# Variants of a minibinder against glucose-1-phosphate adenylyltransferase

The target was glucose-1-phosphate adenylyltransferase from flowering plants (Mesangiospermae), possibly a single domain of the enzyme. The minibinder had 93 residues.

Target sequence: MYTSRRNLPPSMVNNSKITDSIISHGCFLDNCRIEHSVVGVRSRIGANVHLKDTVMLGADYYETDVERGELLAEGKVPIGIGENTTIQKCIIDKNARIGKNVTISNSEGVEEADRTSEGFYIRSGITIVLKNSVIADGLVI

Starting binder sequence: MERLFDRLLRRIERGVARAKRKVRRKRISGHKRRRLLRMLSKLLLESRMIFAHMKRRYRAMGNPGERQLREMAKIARLFADVIMQDIRDVANA

Predicted starting complex, target first:
């Protein structure tokens, strides 16, 4: 899987709007909007995703299209950000699996929360998604 | 604000240096050692890029409000905390 000399391919960007952001190598962006954010290596961001004021650290490895299809068929969440998800003011650690139709906006203004059993915690109003965690489809924060 | 970003990055730089020393002393295969050292170098490179981006955003702000500055500072501090934990995880792998 990992080799000491492997270079990542360029990112593949399809019909996406990117404003004042860093997109690292090896990403797949499909019909998404990314504003004032960092998208780390090997990130996959699904259709109609809005990412704002967020640092996404990326992934350590790729899942193949077959692997992703199998996960989705089993009702599981692949690495990356699922379609129709909106995220703002978040730090997303490595290899996070964020489902579809998720909203991470902290509209209630929660300053501190320990919800690590759900894959995240809140500090100073900022949502931190844990390394290797799963954020279930449809979660609203 | 830029002094905060510089301080946080220096914290990360020192953390990576300590972690690299620990990895070099571990009783592990040469292949694993090289992999862990490369992971630490990547964390540092990514951190430098992210703080450079935050500095550019800060400099591009015309007359930012206090709320905007506080939010930027919160994200910067929390990012550093997350990276420092990731560095420790690699060092203890």
């Amino acid at each position: 899987m990992y080799t000491s000399r492997r270079n990542l391919p360029p990112s593949m960007v399809n019909n996406s709007k990117i404003t004042d952001s860093i997109i690292s190598h090896g990403c797949f962006l499909d019909n998404c909007r990314i504003e004032h954010s960092v998208v780390g290596v090997r990130s996959r961001i699904g259709a109609n995703v809005h990412l704002k004021d967020t640092v996404m650290l990326g992934a350590d490895y790729y899942e193949t299209d077959v692997e992703r299809g199998e996960l989705l068929a089993e009702g599981k969440v692949p690495i990356g950000i699922g379609e129709n998800t909106t995220i703002q003011k978040c730090i997303i650690d490595k290899n996070a699996r964020i489902g579809k139709n998720v909203t991470i906006s902290n509209s209630e203004g929660v300053e501190e929360a320990d919800r690590t059993s759900e894959g995240f915690y809140i500090r100073s109003g900022i949502t931190i998604v844990l390394k290797n965690s799963v954020i279930a489809d449809g979660l609203v924060i | 604000m830029e002094r905060l970003f510089d301080r946080l990055l220096r914290r990360i730089e020192r953390g990576v240096a300590r972690a690299k020393r620990k990895v070099r002393r571990k009783r592990i295969s040469g292949h694993k050692r090289r992999r862990l050292l490369r992971m630490l170098s990547k964390l540092l490179l990514e951190s430098r890029m992210i703080f450079a981006h935050m500095k550019r955003r800060y400099r591009a702000m015309g007359n930012p409000g206090e709320r905007q500055l506080r939010e930027m500072a919160k994200i910067a501090r929390l990012f550093a905390d997350v990276i420092m934990q990731d560095i420790r995880d690699v060092a203890n792998a």

The site consisted of strands bearing the target's hydrophobic Val38, Val55, Ile91 and Ile126, bordered by loops bearing its charged Arg42, Asp53, Asp60, Asp93, Lys94 and Lys131. The binder met this surface with helices 2 and 3.

All effects on binding described here, like the structures behind them, were computed by a prediction model and were not measured in a laboratory. Each mutant was made from, and compared with, the best design so far.

## Arg38→Leu + Ile75→Phe

This mutant was a far better predicted binder than the start, and both replacements were carried forward. On helix 3, Ile75 had rested against target Ile126, whereas Phe75 also reached target Val55, Cys90 and Ile91. On helix 2, Arg38 had only grazed target Tyr2, and Leu38 found no steady partner. The larger ring probably filled the hydrophobic surface more completely, although it was not tested alone.

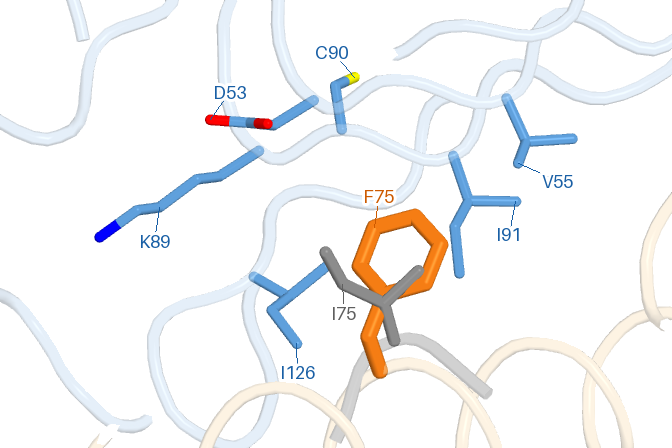
Ile75→Phe near target Val55, Cys90, Ile91 and Ile126, with the old side chain gray, the new one orange and target residues blue. Dashes in these pictures mark polar contacts in a single prediction; a bond that most other predictions lack is treated as absent in the text.

## Met49→Phe + Asp86→Tyr

These replacements gave a far poorer predicted binder. The flexible Met49 of helix 2 had fitted against target Ile22, which the rigid phenylalanine only brushed. On helix 3, Tyr86 lay against target Lys94 and Lys131 but lacked the aspartate's salt bridge to Lys131. Either loss could have contributed.

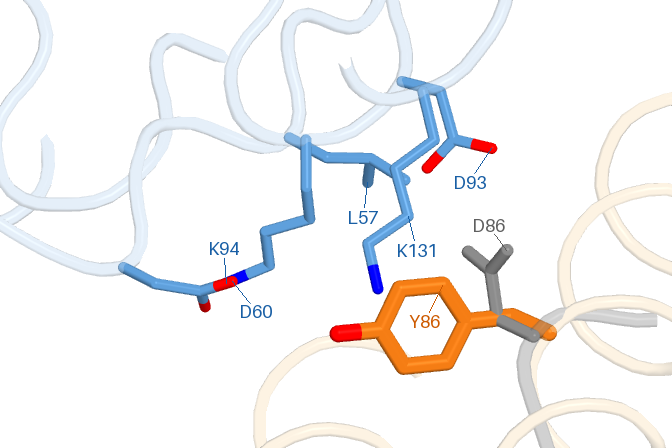
Asp86→Tyr beside target Asp93, Lys94 and Lys131.

## Arg35→Gln + Phe79→Gln

The mutant with two new glutamines was a much poorer predicted binder. Position 35 on helix 2 had no steady contact before or after. Phe79 on helix 3 had covered target Val55, while Gln79 met target Leu57 and the binder shifted on the site. A polar amide was probably a poor substitute for a ring on this nonpolar surface.

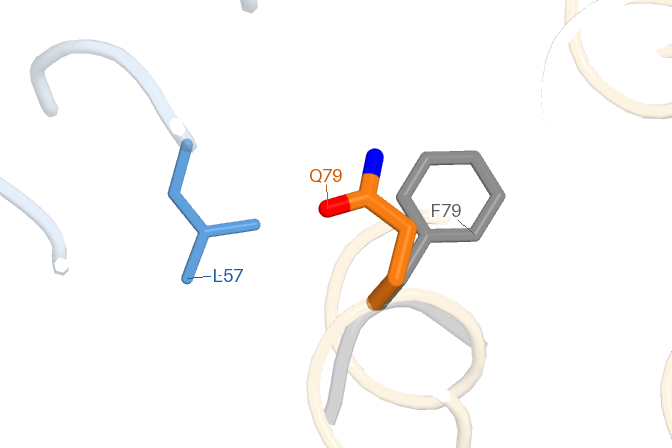
Phe79→Gln near target Leu57, with the old binder laid onto the new pose.

## Arg35→Tyr + Met49→Gln + Arg57→Ala + Val82→Leu

Together these produced a far poorer predicted binder. Ala57 on helix 2 gave up the arginine's salt bridge to target Asp53 and its contact with target His36. Gln49 only skimmed target Ile22 and Ser24, and Tyr35 scarcely reached target Tyr2. On helix 3, Leu82 exchanged target Ile91 for the charged Asp93. Both charge pairing and hydrophobic fit appeared to suffer.

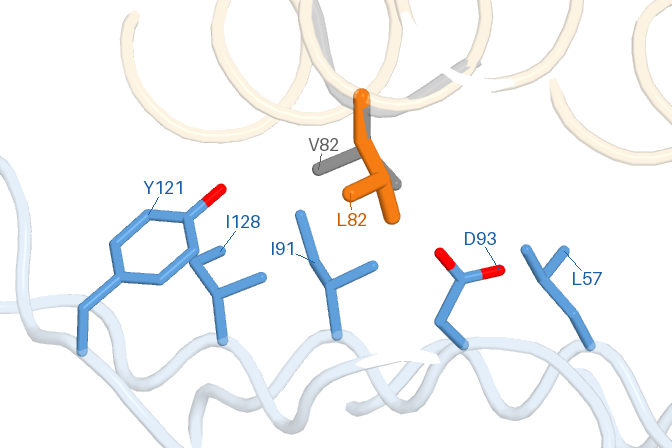
Val82→Leu among target Ile91, Asp93 and Ile128.

## Lys42→Ser + Glu46→Pro + Arg57→Leu + Asp89→Phe

A much poorer predicted binder resulted. The original side chains had formed salt bridges with target Asp60, Lys94, Asp53 and Lys131, respectively. All were lost, although Ser42 gained a hydrogen bond to target Lys94. Proline, which cannot donate a backbone hydrogen bond, may also have disturbed helix 2.

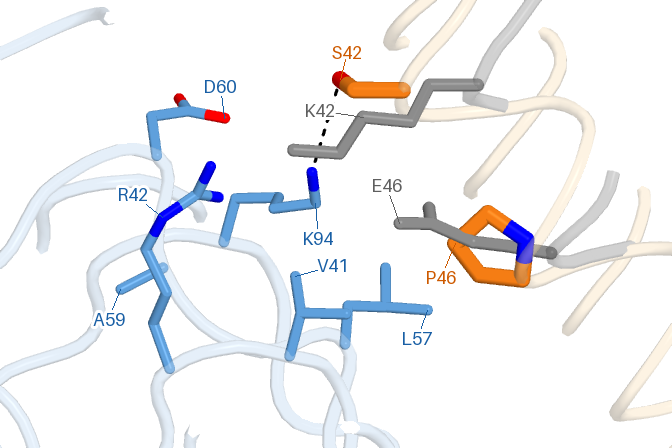
Lys42→Ser + Glu46→Pro near target Arg42, Asp60 and Lys94.

## Ile50→Met + Leu78→Met

The double methionine mutant was a far poorer predicted binder. Met50 on helix 2 retained target Val38 and Val55, while Met78 on helix 3 retained target Arg123 and Ile126 and added Ile128. The contacts did not explain the decline.

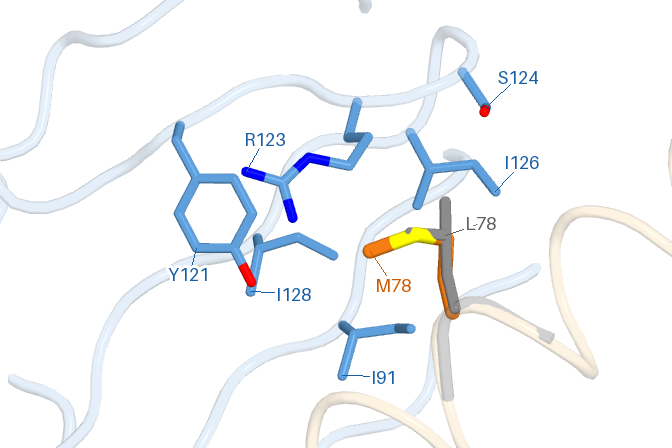
Leu78→Met beside target Arg123, Ile126 and Ile128.

## Glu46→Lys + Phe79→Leu

This pair made a far poorer predicted binder, which could not be placed on the target with confidence. Its new contacts were therefore unknown. Reversing the charge at position 46 may have turned attraction to target Lys94 into repulsion, and leucine may have covered target Val55 less well than Phe79 had.

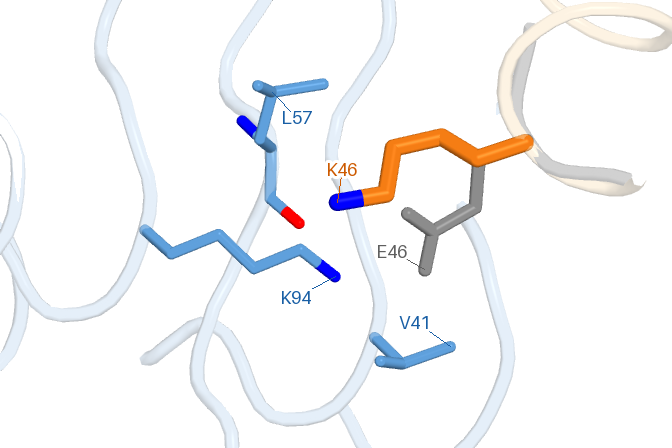
Glu46→Lys near target Val41 and Lys94, with the mutant laid onto the earlier pose.

## Ile50→Phe + Arg57→Leu + Phe75→Ile + Leu78→Arg

The combination was a much poorer predicted binder, and its position on the target was uncertain. It removed the arginine that had paired with target Asp53 and the ring that had spanned the strands. Arg78 might also have been repelled by target Arg123, but no individual effect, including that of Phe50, could be separated.

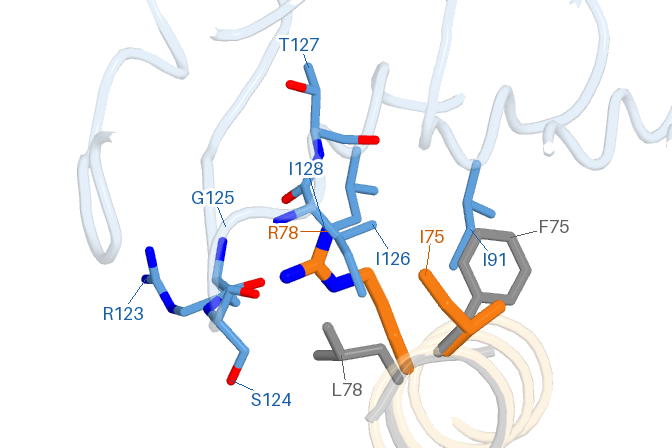
Phe75→Ile + Leu78→Arg near target Ile91, Arg123 and Ile126, with the mutant laid onto the earlier pose.

## Lys42→Gly + Asp86→Tyr

These replacements yielded a far poorer predicted binder. Gly42 lost the salt bridge to target Asp60, and glycine tends to loosen helices. Tyr86 hydrogen-bonded to that aspartate and leaned on target Lys94 and Lys131, but the charge pairing with Lys131 disappeared. The new contacts apparently did not compensate.

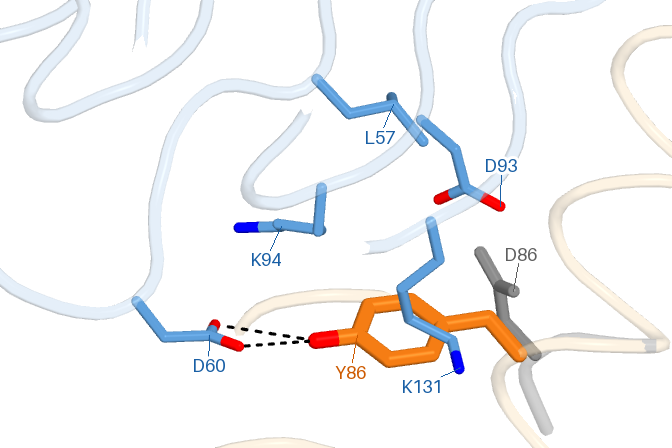
Asp86→Tyr among target Asp60, Lys94 and Lys131.

## Glu46→Phe + Asp86→Glu

The outcome was a much poorer predicted binder. Glu86 preserved the salt bridge to target Lys131. Phe46 gained hydrophobic contact with target Val38, Val55 and Leu57 but surrendered the bridge to target Lys94. Position 46 was the likelier cause, suggesting that extra nonpolar contact could not replace the glutamate's polar interactions.

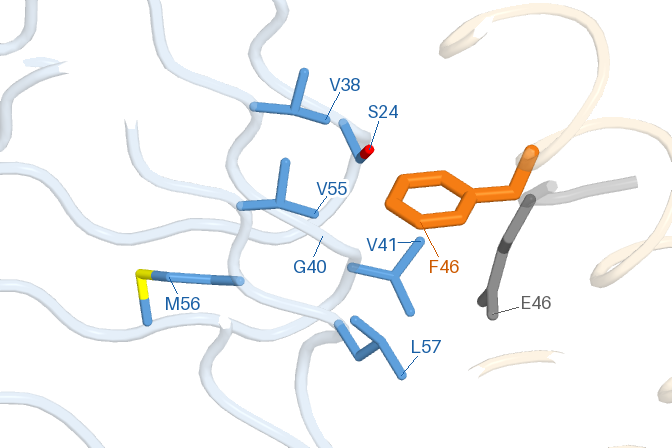
Glu46→Phe near target Val38, Val55 and Leu57.

## Lys42→Asp + Lys74→Ala

This mutant was a better predicted binder and became the best design so far. Although Lys42 had paired with target Asp60, it had also sat near the target's positive Arg42 and Lys94. Asp42 instead settled against target Tyr2 and Arg5, hydrogen-bonding to the former and to the backbone of the latter. Ala74 on helix 3 kept only faint contact with target Ser124 and Ile126. Relief of repulsion at position 42 was a plausible explanation, though neither replacement was tested alone.

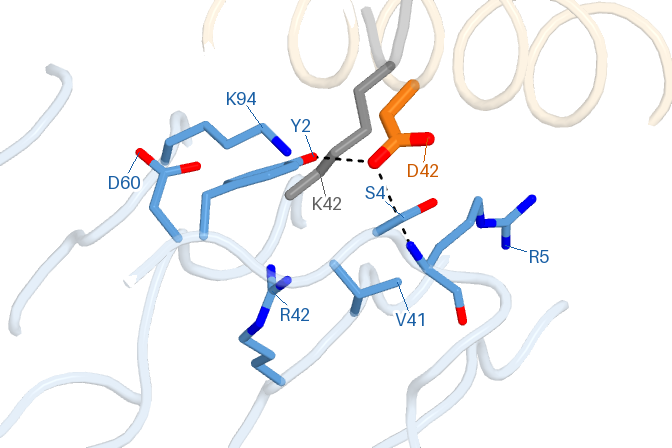
Lys42→Asp among target Tyr2, Arg5, Arg42 and Lys94.

## Leu38→Arg + Gly65→Thr

Predicted binding was essentially unchanged, and the mutant was not retained. Leu38 had by now come to rest on target Tyr2, which Arg38 only grazed, and loop position 65 made no steady contact in either form. This tolerance suggested that Phe75 had mattered more than Leu38 in the first mutant.

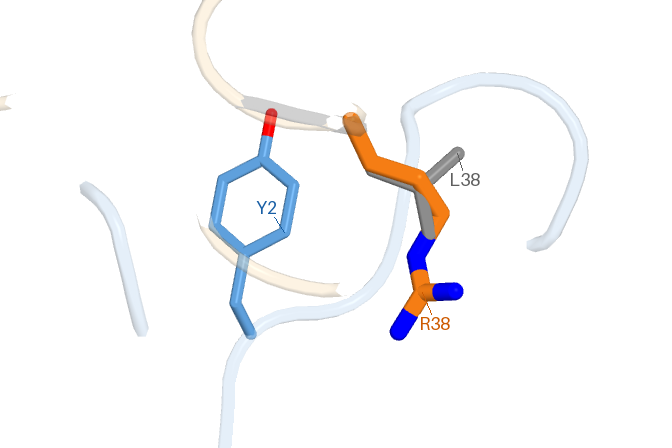
Leu38→Arg beside target Tyr2.

## Leu38→Arg + Ile83→Val

This pair gave neither a better nor a poorer predicted binder and was set aside. Binder positions 35, 38 and 39 lost contact with target Tyr2, and Asp42 lost its hydrogen bond there. The shorter Val83 on helix 3 no longer reached target Leu57. These interactions therefore seemed dispensable.

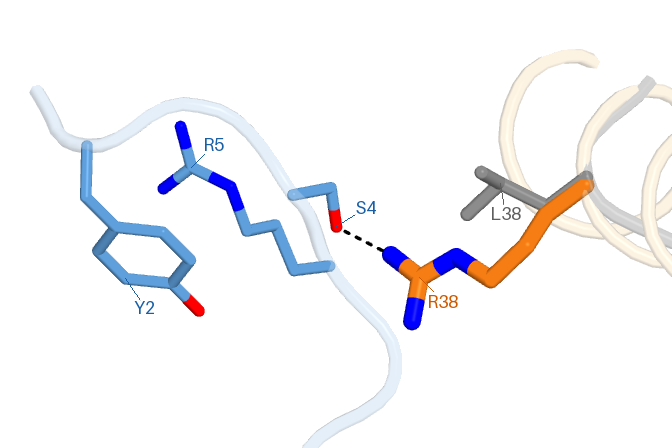
Leu38→Arg near target Tyr2, Ser4 and Arg5.

## Arg57→Thr + Leu78→Tyr

The mutant was a far poorer predicted binder. Thr57 reached neither target His36 nor Asp53, and the neighboring binder His53 drew away from target His36 and Ser37. Tyr78 kept target Arg123 and hydrogen-bonded to Ser124, but traded target Ile126 for Ile128. Once again, a large decline accompanied the removal of Arg57.

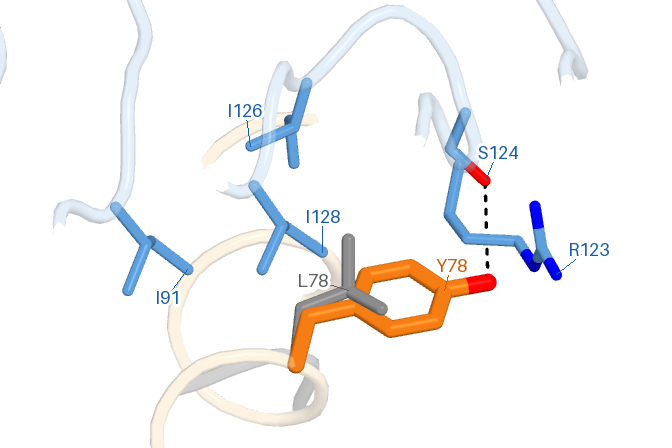
Leu78→Tyr beside target Arg123, Ser124 and Ile128.

## Leu38→Ser + Asp42→Ile + Phe75→Leu + Asp86→Tyr

A far poorer predicted binder emerged from this set. Leu75 held target Ile91 and Ile126 but lacked the ring's reach to Thr54, Val55 and Cys90. Ile42 lost the aspartate's hydrogen bonds, and Ser38 merely brushed target Arg5. Tyr86 again exchanged the salt bridge with target Lys131 for a hydrogen bond to Asp60. Several losses may have added up.

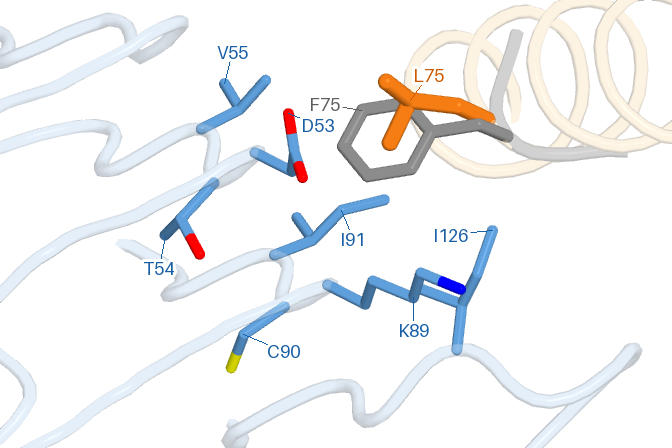
Phe75→Leu near target Val55, Cys90, Ile91 and Ile126.

## Leu38→Arg + Met49→Ala + Ile50→Phe + Ile83→Val

These replacements made a better predicted binder, and all were carried forward. Ala49 still met target Ile22, and Val83 still met target Leu57. Phe50 lay on target Val55, where isoleucine had also touched Val38.

Helix 2 gave up contacts with target Tyr2 for new partners. Binder Arg38 hydrogen-bonded to the backbone of target Asp60, despite lying near target Arg42, and binder Asp42 formed a salt bridge with that arginine. Placing a smaller residue beside a larger one may have reseated the helix, but the gain belonged to the set as a whole.

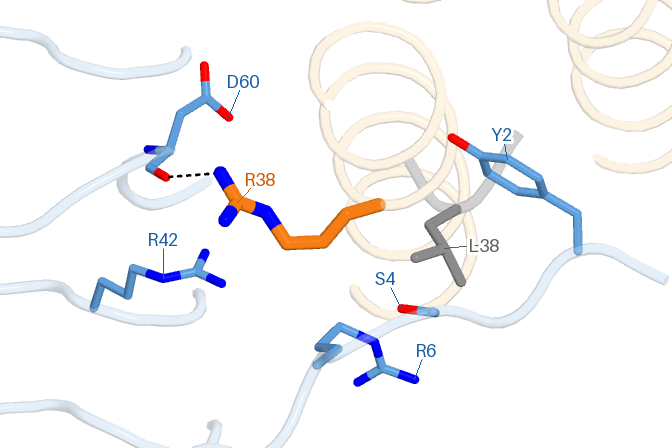
Leu38→Arg near target Tyr2, Arg42 and Asp60.

## Leu78→Gln + Asp89→Leu

The mutant was a comparable predicted binder and was not kept. Gln78 stayed against target Arg123 but lost Ile126. Leu89 had no steady partner, and the salt bridges from binder positions 86 and 89 to target Lys131 both vanished. Those interactions were apparently not essential in this design.

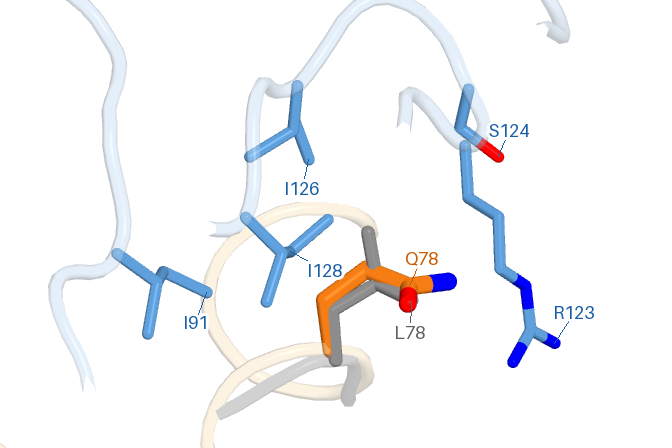
Leu78→Gln beside target Arg123 and Ile126.

## Leu44→Ala + Ala49→Met + Met54→Gln + Lys55→Arg

Predicted binding stayed about level, so the best design so far stood. Positions 44, 54 and 55 of helix 2 had no steady target contact before or after. Met49 extended beyond target Ile22 to Ser24 and Val38 without evident benefit, suggesting that either alanine or methionine suited this position.

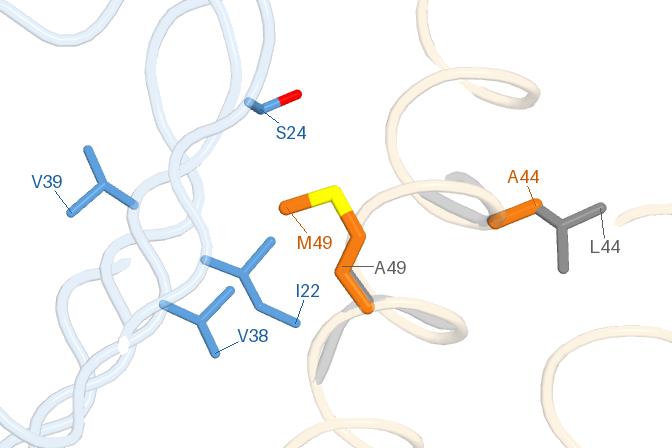
Ala49→Met + Leu44→Ala, shown with target Ile22, Ser24 and Val38.

## His53→Leu + Lys55→Arg

This pair gave a roughly equivalent predicted binder and was not adopted. Leu53 remained against target His36, Ser37 and Val38, but lost target Ile22 and the histidine's hydrogen bond to the His36 backbone. Position 55 still had no steady partner. Filling the space at position 53 may have mattered more than hydrogen bonding.

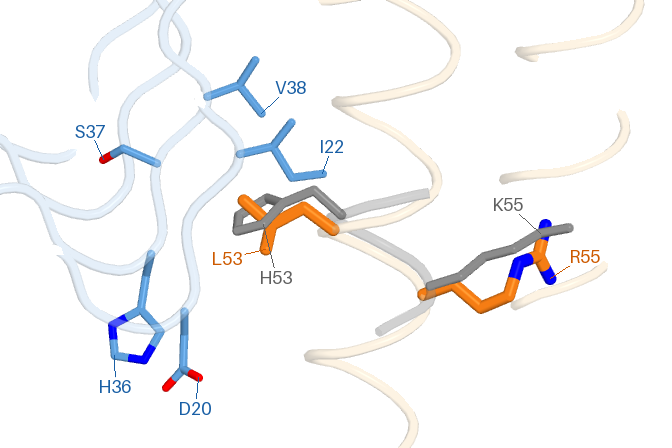
His53→Leu + Lys55→Arg, shown with target Ile22, His36, Ser37 and Val38.

## The final design

The best design overall was the Leu38→Arg + Met49→Ala + Ile50→Phe + Ile83→Val mutant, a far better predicted binder than the start, with a confidently modelled interface. Because position 38 had returned to arginine, its net replacements were Lys42→Asp + Met49→Ala + Ile50→Phe + Lys74→Ala + Ile75→Phe + Ile83→Val.

Final binder sequence: MERLFDRLLRRIERGVARAKRKVRRKRISGHKRRRLLRMLSDLLLESRAFFAHMKRRYRAMGNPGERQLREMAAFARLFADVVMQDIRDVANA

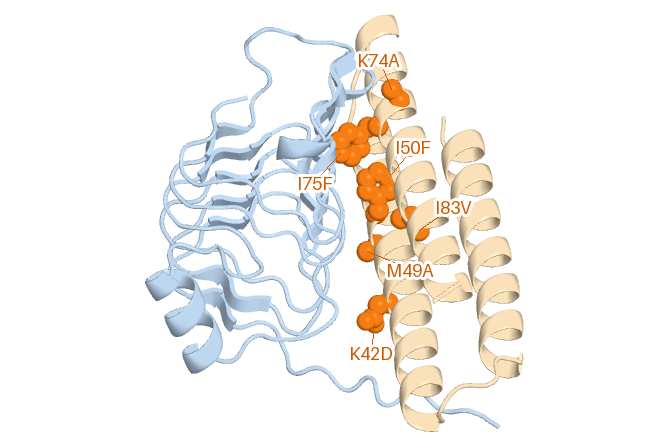
The final complex, with the target pale blue, the binder pale orange and side chains that differ from the start as orange spheres.

## What the target wants from a binder

The predictions favored an aromatic center over the target's strands. Binder Phe75 spanned target Val55, Cys90, Ile91 and Ile126, supported by Phe79, by phenylalanine or isoleucine at position 50, and by Val82.

Around this center they favored polar side chains matched to the loops: binder Arg57 with target Asp53, binder Asp42 with target Arg42, and binder Glu46, which finally hydrogen-bonded to target Ser24 and the Val41 backbone. Aspartate was the safest choice at binder position 86. There was room for leucine or arginine at 38, alanine or methionine at 49, histidine or leucine at 53, and leucine or glutamine at 78.

The predictions disfavored mutants that replaced Glu46 or Arg57, removed the ring at 75 or 79, or placed tyrosine at 86, even when new contacts formed. Because every mutant combined replacements, these preferences remained inferences from recurring patterns.